Substitutions in a minibinder against a DUF3828 domain-containing protein

The target is a DUF3828 domain-containing protein: MRKLFPLLLLATALHQPLALADCTSSPKPVAEAFYNWYLESFSNEKDPITDDLPHLQQYVTEALIGRIKKQMSSPEGLEEDYFLKTQDYMDEWLTRIKVSEPQVQGTSARESVTLGNTPDTTQIVDLLLVKDKGCWKINEVLATTDQSE

The starting minibinder has 66 residues: MRKIRILALMLPFPKDDPERKRQALERLREVIERLRERFPDVPDDRIVVIPDEFDGESVFKVMVEQ

This is the structural model for those sequences.
């Protein structure tokens, strides 16, 4: 009978952390990482929704992706960016992302994201997050109120 | 200043249904008219319509570049 070897590689594979998105501890870092990645994609001339679905799936529930896909397939379609809730953006938003402290209730959380820092150039969205398989993920994005612009 | 760019305006693009395709093209025209009303200073040649795909669904992407 052959002797067993210690398999350090198996131990490292079992302990491989989910380093991206900080998905195990709090909704706030997840939203911060998501909106930073989302807006940075535009700076790199990429469409984060159509060009990098695997990365989107790290932050967003399968249920939300399904709802976006369903709305996109409807006669109305999507006439604005789903995650920004607007048809335009400001380059300076990438350096002006602010996420509120989350209101956590069990496996659900709510928080707002503010993009920009002046009344004329600010966009605010509300996030609904759920804890999905140990990771906080965005499950819905809502416009808070119509912006003054 | 606001930088105008239509980010993820996605409309259905039915590949193999001529009547649904005609309806989708009419919808696309209506959307472009609304974009012109909202952004009157954007020249027509800056509106770009790209056939694409999201999670297996065929779409039009509409983009405006400044």
């Amino acid at each position: 009978m052959r002797k067993l070897f210690p398999l350090l590689l198996l131990a490292t594979a079992l302990h491989q952390p989910l380093a991206l998105a900080d998905c195990t501890s709090s909704p706030k870092p997840v939203a911060e990482a998501f909106y930073n990645w989302y807006l940075e994609s535009f700076s790199n001339e990429k469409d984060p929704i159509t060009d990098d679905l695997p990365h989107l799936q790290q932050y967003v529930t399968e249920a939300l992706i399904g709802r976006i896909k369903k709305q996109m397939s409807s006669p109305e379609g999507l006439e604005e960016d789903y995650f920004l809730k607007t048809q335009d953006y400001m380059d300076e938003w990438l350096t002006r992302i602010k996420v509120s402290e989350p209101q956590v209730q069990g496996t659900s959380a709510r928080e707002s994201v503010t993009l920009g820092n002046t009344p004329d150039t600010t966009q605010i969205v509300d996030l609904l997050l759920v804890k999905d398989k140990g990771c906080w993920k965005i499950n819905e994005v809502l416009a808070t109120t119509d912006q003054s612009e | 200043m606001r930088k105008i760019r239509i980010l993820a305006l996605m409309l259905p693009f039915p590949k193999d249904d001529p009547e649904r395709k005609r309806q989708a093209l009419e919808r696309l025209r209506e959307v472009i008219e609304r974009l012109r009303e909202r952004f009157p200073d954007v020249p027509d040649d800056r509106i770009v319509v790209i056939p694409d795909e999201f999670d297996g669904e065929s779409v039009f992407k509409v983009m405006v570049e400044q």

The site joins a helical patch (target Ile49, Thr50, Leu53, Ile65, Lys69 and Met72), an acidic loop (Glu76 to Asp81) and a short strand (Asp88 to Met90). The starting binder pairs its backbone with target Leu78, Gln87 and Tyr89, and rests its own Met10 and Phe54 on the helical patch. All structures and outcomes here are computed predictions, not assay results. Each design is built on the best one so far, called the template.

M10V, F54V and D55W versus the starting template: predicted binding is stronger. Binder Val10 and Val54 cover less of the helical patch than their predecessors. Trp55 gives up the aspartate's salt bridge to target Lys69 but spreads across Ile49, Leu53, Leu56, Ile65, Ile68, Lys69 and Met72. The indole plausibly takes over the hydrophobic surface that Phe54 vacates. All three substitutions carry forward.

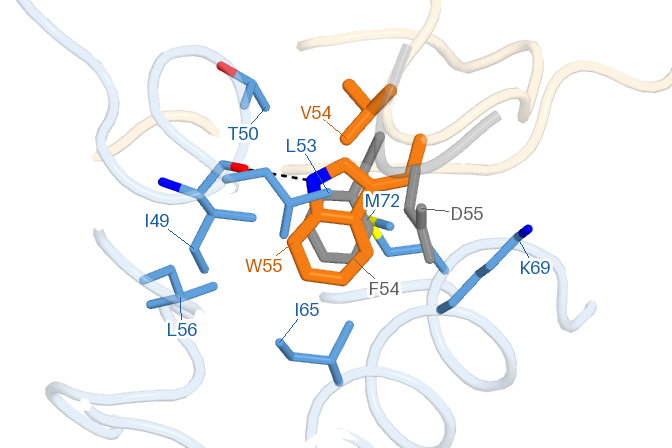
D55W and F54V, with old side chains gray, new ones orange, and target residues including Ile49, Leu53, Lys69 and Met72 blue. Dashes in these pictures mark polar contacts in a single prediction; the description keeps to bonds found in a majority of the models.

Consider R2A, L7H and A8S, which together are predicted to worsen binding. Binder Leu7 sits among target Phe42, Asp81, Leu84 and Thr86 to Tyr89, whereas His7 reaches only Gln87 and Asp88. Ala2 loses a salt bridge to target Asp120, and position 8 stays peripheral. A polar ring may suit that partly hydrophobic patch poorly.

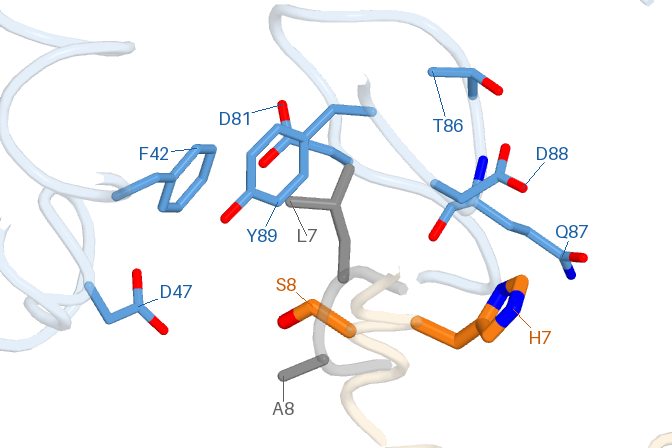
L7H and A8S near target Phe42, Asp81, Gln87 and Tyr89.

L7Y with V54L makes what is probably a worse binder, as modelled. Binder Tyr7 leaves the leucine's patch and its backbone pairing with target Gln87, hydrogen-bonding to target Asp47 instead. Leu54 adds contact with target Ile49, which apparently does not compensate.

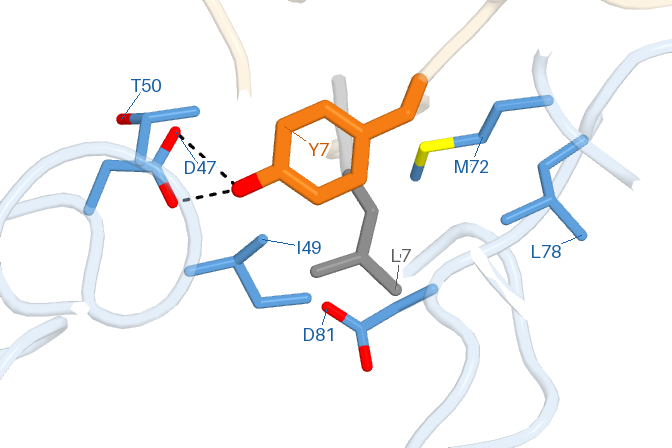
L7Y near target Asp47 and Asp81, with the old binder laid onto the new pose.

L9E, L11F and V54I versus the template: predicted binding is far weaker. In the binder's second strand, Leu9 lies against target Glu79, so a glutamate there might be repelled. The new complex cannot be placed reliably, however, leaving no contacts to check that idea against.

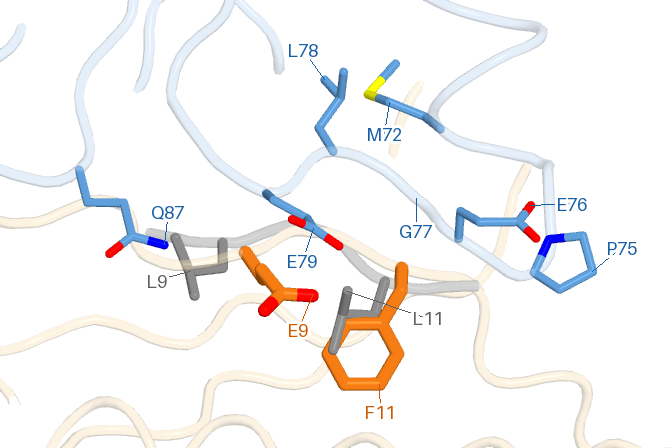
L9E and L11F beside the target loop from Pro75 to Glu79.

Consider R5M and R20T, which are expected to weaken binding. Binder Arg5 pairs with the backbone of target Tyr89 and forms a salt bridge to Asp91. Met5 instead pairs with target Gln87 and touches Phe42 and Asp81, suggesting that the first strand slips along the target. In the binder's helix, Thr20 loses only a glancing contact.

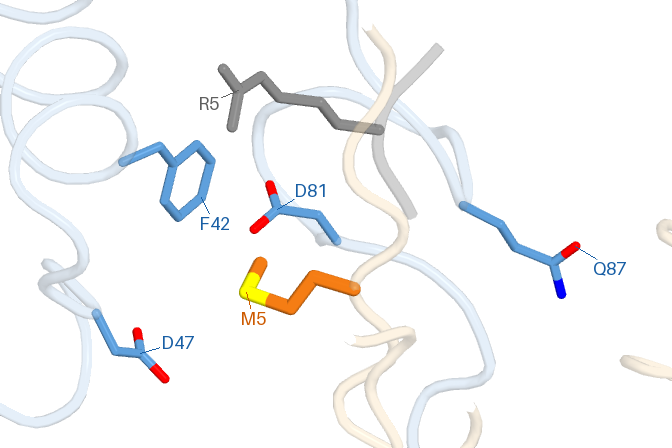
R5M near target Phe42, Asp81 and Gln87, with the old binder overlaid on the new pose.

L7F with W55D probably gives a much worse binder, by prediction. Binder Asp55 regains the salt bridge to target Lys69 but abandons the surrounding hydrophobic surface. Phe7 touches target Phe42 and Asp47 and loses the backbone pairing with Gln87. Both ends of the interface shed packing, so either substitution could be responsible.

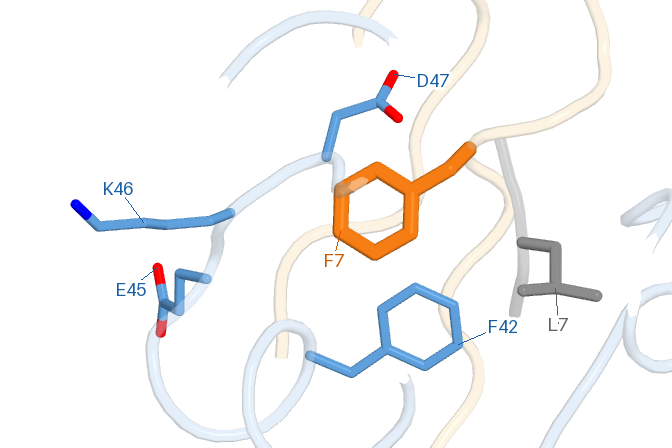
L7F near target Phe42 and Asp47, with the old binder laid onto the new pose.

P12M and V54L versus the template: computed binding is stronger. Binder Pro12 rests on target Ser73 and Pro75, while Met12 lies against Lys69 and Met72 and makes a backbone hydrogen bond with Met72. Proline lacks an amide hydrogen, so replacing it may let the second strand pair further. Leu54 trades target Met72 for Ile49 and keeps Thr50. Both substitutions enter the template.

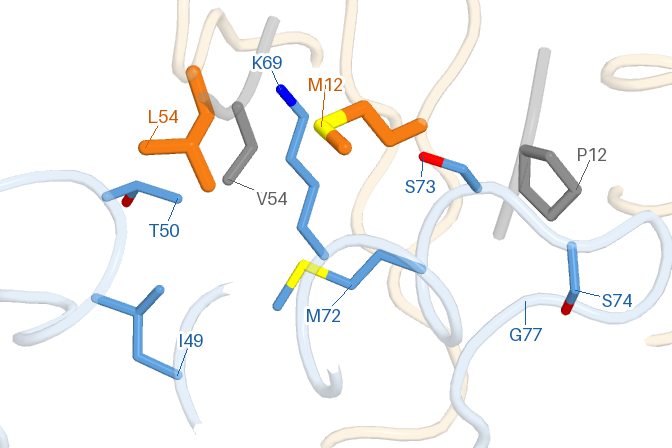
P12M and V54L with target Ile49, Thr50, Lys69 and Met72.

Consider R5I, L7M and L11M, which tend to worsen modelled binding. Binder Ile5 loses the backbone bond to target Tyr89, and Met7 keeps its pairing with target Gln87 but leaves Asp81. Met11 gains contact with target Gly77, seemingly too little to offset the looser strand pairing.

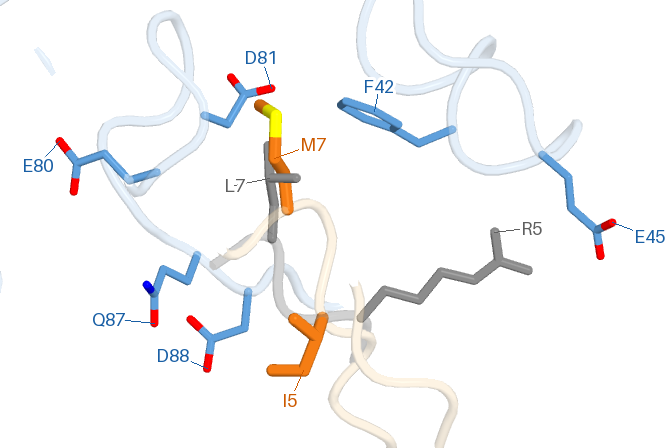
L7M and R5I near target Phe42, Asp81, Gln87 and Asp88.

L7Y with D52E is predicted to make a better binder. Binder Tyr7 moves from target Asp81 and Gln87 to Asp47, while position 52 still only grazes target Thr50. Binder Ile6 now pairs with target Gln87 and covers the Phe42 patch, and binder Arg2 gains backbone bonding to target Asp91. L7Y appeared in a losing design on an earlier template, so its value may depend on this rearrangement of its neighbours. Both substitutions are kept.

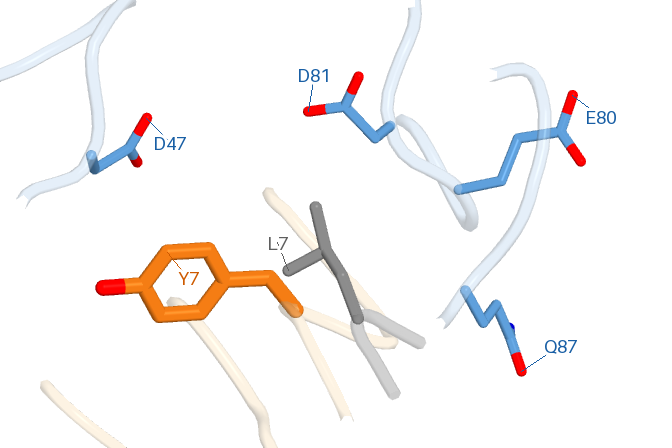
L7Y with target Asp47, Glu80, Asp81 and Gln87.

L9I and L54A versus the template: expected binding is far weaker. Binder position 9 shifts from target Gly77 to Glu79, and Ala54 still touches target Thr50. Farther away, binder Arg2 and Ile4 lose their hold on target Asp91. The local contacts do not explain so large a drop.

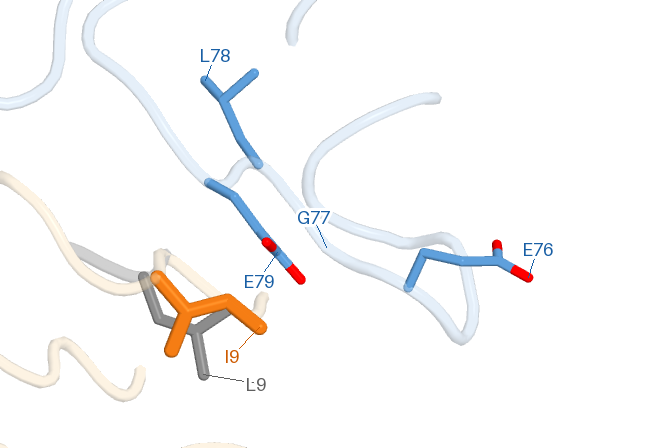
L9I beside target Glu76, Gly77, Leu78 and Glu79.

Consider R2T, L9V and W55V, which worsen predicted binding. Binder Thr2 preserves the backbone bonding to target Asp91, and Val9 still meets target Gly77. Val55, however, loses the tryptophan's contacts with target Leu53, Ile65 and Lys69. The likeliest reading is that valine is too short to reach the helical patch.

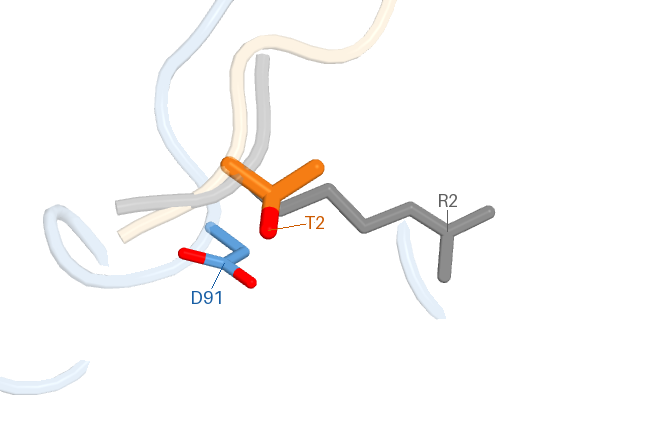
R2T beside target Asp91.

I6F, V10M and R38L probably make a much worse binder, as computed. Binder Phe6 retains target Gln87 and Asp88 but loses Phe42, Asp81, Tyr89 and the backbone pairing, perhaps because the ring fits poorly. Leu38 cannot make the arginine's hydrogen bond to target Gln87. Met10 has the same partners as valine.

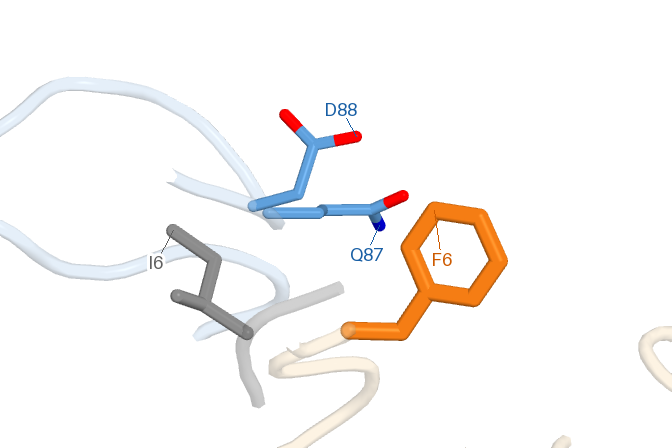
I6F near target Gln87 and Asp88, with the old binder overlaid on the new pose.

R27I and E52D versus the template: modelled binding is far weaker. From the binder's helix, Arg27 hydrogen-bonds to the backbone of target Glu76 and forms a salt bridge with Glu79, whereas Ile27 merely brushes target Pro75. Binder position 52 remains marginal, so removing a positive charge beside the acidic loop is the more plausible cause.

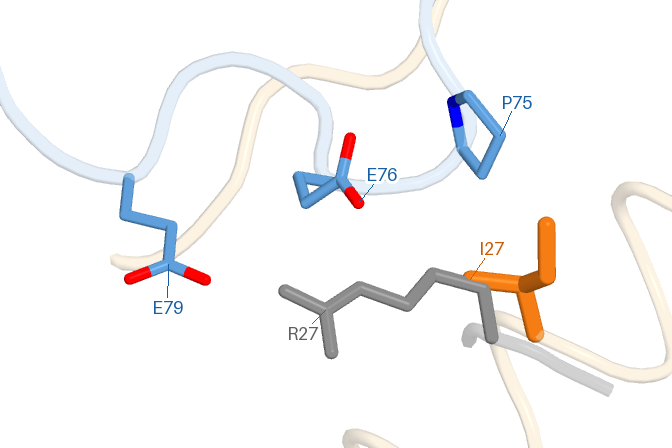
R27I with target Pro75, Glu76 and Glu79.

Consider M1W, V10M and R20Y, which are predicted to worsen binding greatly. Binder Trp1 gains contact with target Asp91, while Tyr20 loses the arginine's hydrogen bond to the backbone of target Ser73. Met10 keeps its partners, but binder Lys61 loses its hydrogen bond to target Thr50, as in the previous V10M design. The longer side chain may disturb its neighbours.

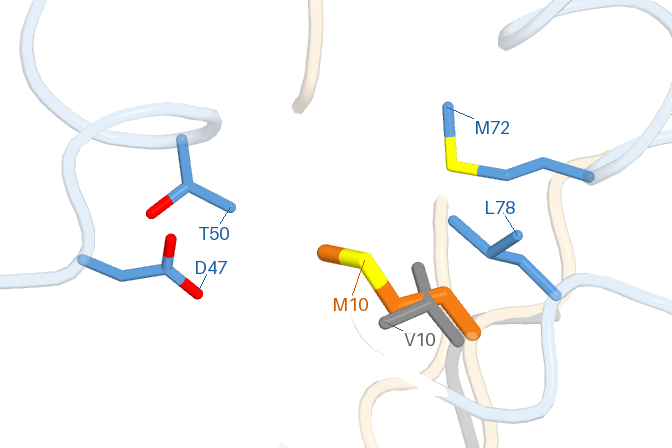
V10M with target Asp47, Thr50, Met72 and Leu78.

V10I with R38N is expected to give a worse binder. Like valine, binder Ile10 touches target Met72 and pairs with Leu78. Asn38 loses the hydrogen bond to target Gln87, suggesting that a polar group needs the arginine's reach to be useful here.

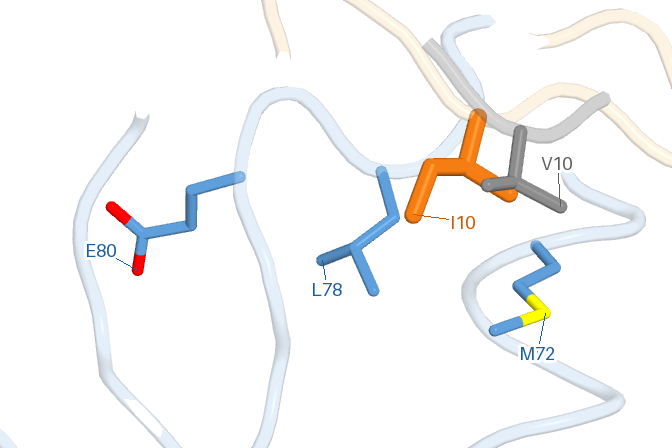
V10I with target Met72, Leu78 and Glu80.

I6A and R38Q versus the template: predicted binding is weaker. Binder Ala6 keeps the backbone bond to target Gln87 but gives up all the isoleucine's packing, including that on target Phe42 and Tyr89. Gln38 also fails to hold target Gln87. Backbone pairing alone seems unable to replace these side-chain contacts.

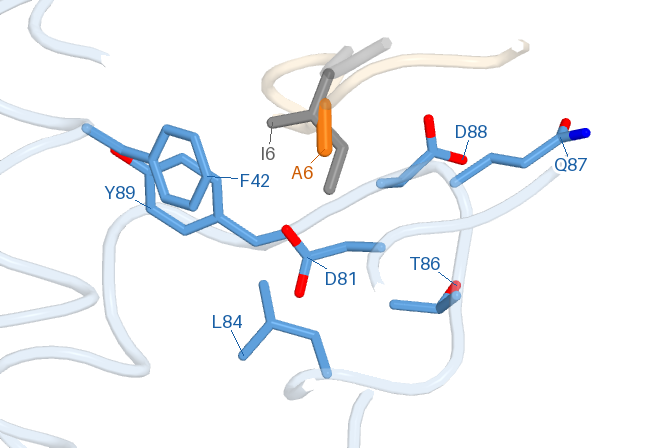
I6A among target Phe42, Asp81, Gln87 and Tyr89.

Consider R5Y and L9F, which sharply worsen computed binding. Binder position 5 stays at the fringe, and Phe9 adds target Glu79 to its contact with Gly77. Meanwhile binder Arg2 loses its bonding to target Asp91, and Lys3 leaves target Asp88. The bulky rings may displace the binder's N-terminal segment indirectly.

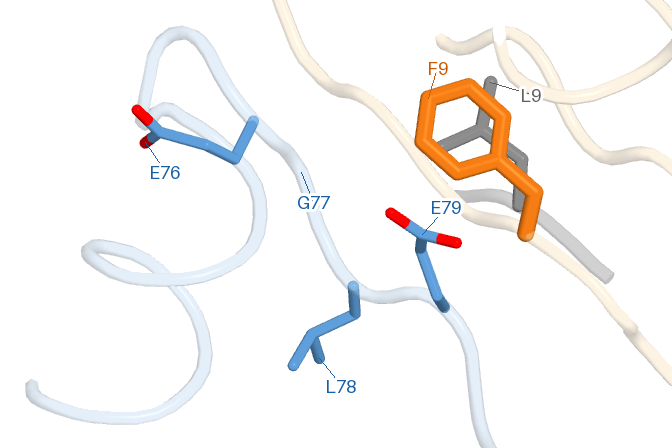
L9F beside the target loop from Glu76 to Glu79.

The best design is the template reached with L7Y and D52E. It differs from the start by L7Y, M10V, P12M, D52E, F54L and D55W, has a confidently modelled interface, and is predicted to bind far better.

Its sequence is: MRKIRIYALVLMFPKDDPERKRQALERLREVIERLRERFPDVPDDRIVVIPEELWGESVFKVMVEQ

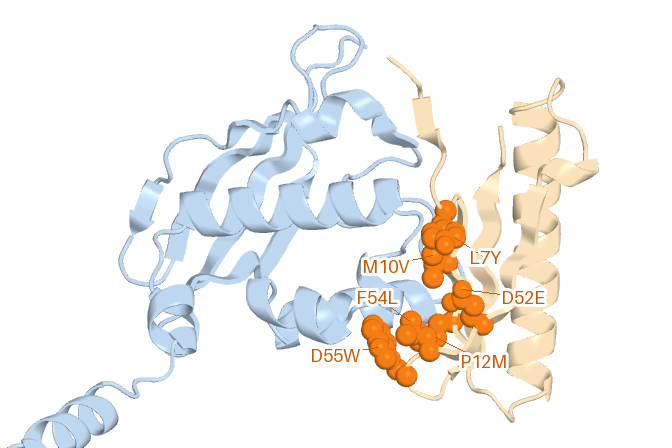
The whole final complex, with the target pale blue, the binder pale orange, and side chains that differ from the start as orange spheres.

The predictions favor a binder that pairs its backbone along the target: binder Arg2 with target Asp91, Ile4 with Tyr89, Ile6 with Gln87, Val10 with Leu78, and Met12 with Met72. Around that framework they favor hydrophobic side chains of suitable size. On the binder, these are a branched aliphatic residue at 6 for the target's Phe42 patch, leucines at 9 and 54, a compact valine at 10, methionine in place of proline at 12, and a large aromatic at 55 for target Leu53, Ile65 and Lys69. Binder Tyr7 appears useful when Ile6 fills the patch it leaves.

Long, positively charged side chains suit the polar surroundings. Binder Arg27 and Arg34 meet target Glu79, while binder Arg20, Arg38 and Lys61 reach target Ser73, Gln87 and Asp47, respectively. The predictions disfavor designs that shrink position 55, put alanine or phenylalanine at 6, replace Leu9, enlarge Val10, or remove the arginines at 20, 27 or 38. Every design changes several residues at once, so each of these single-position preferences is an inference.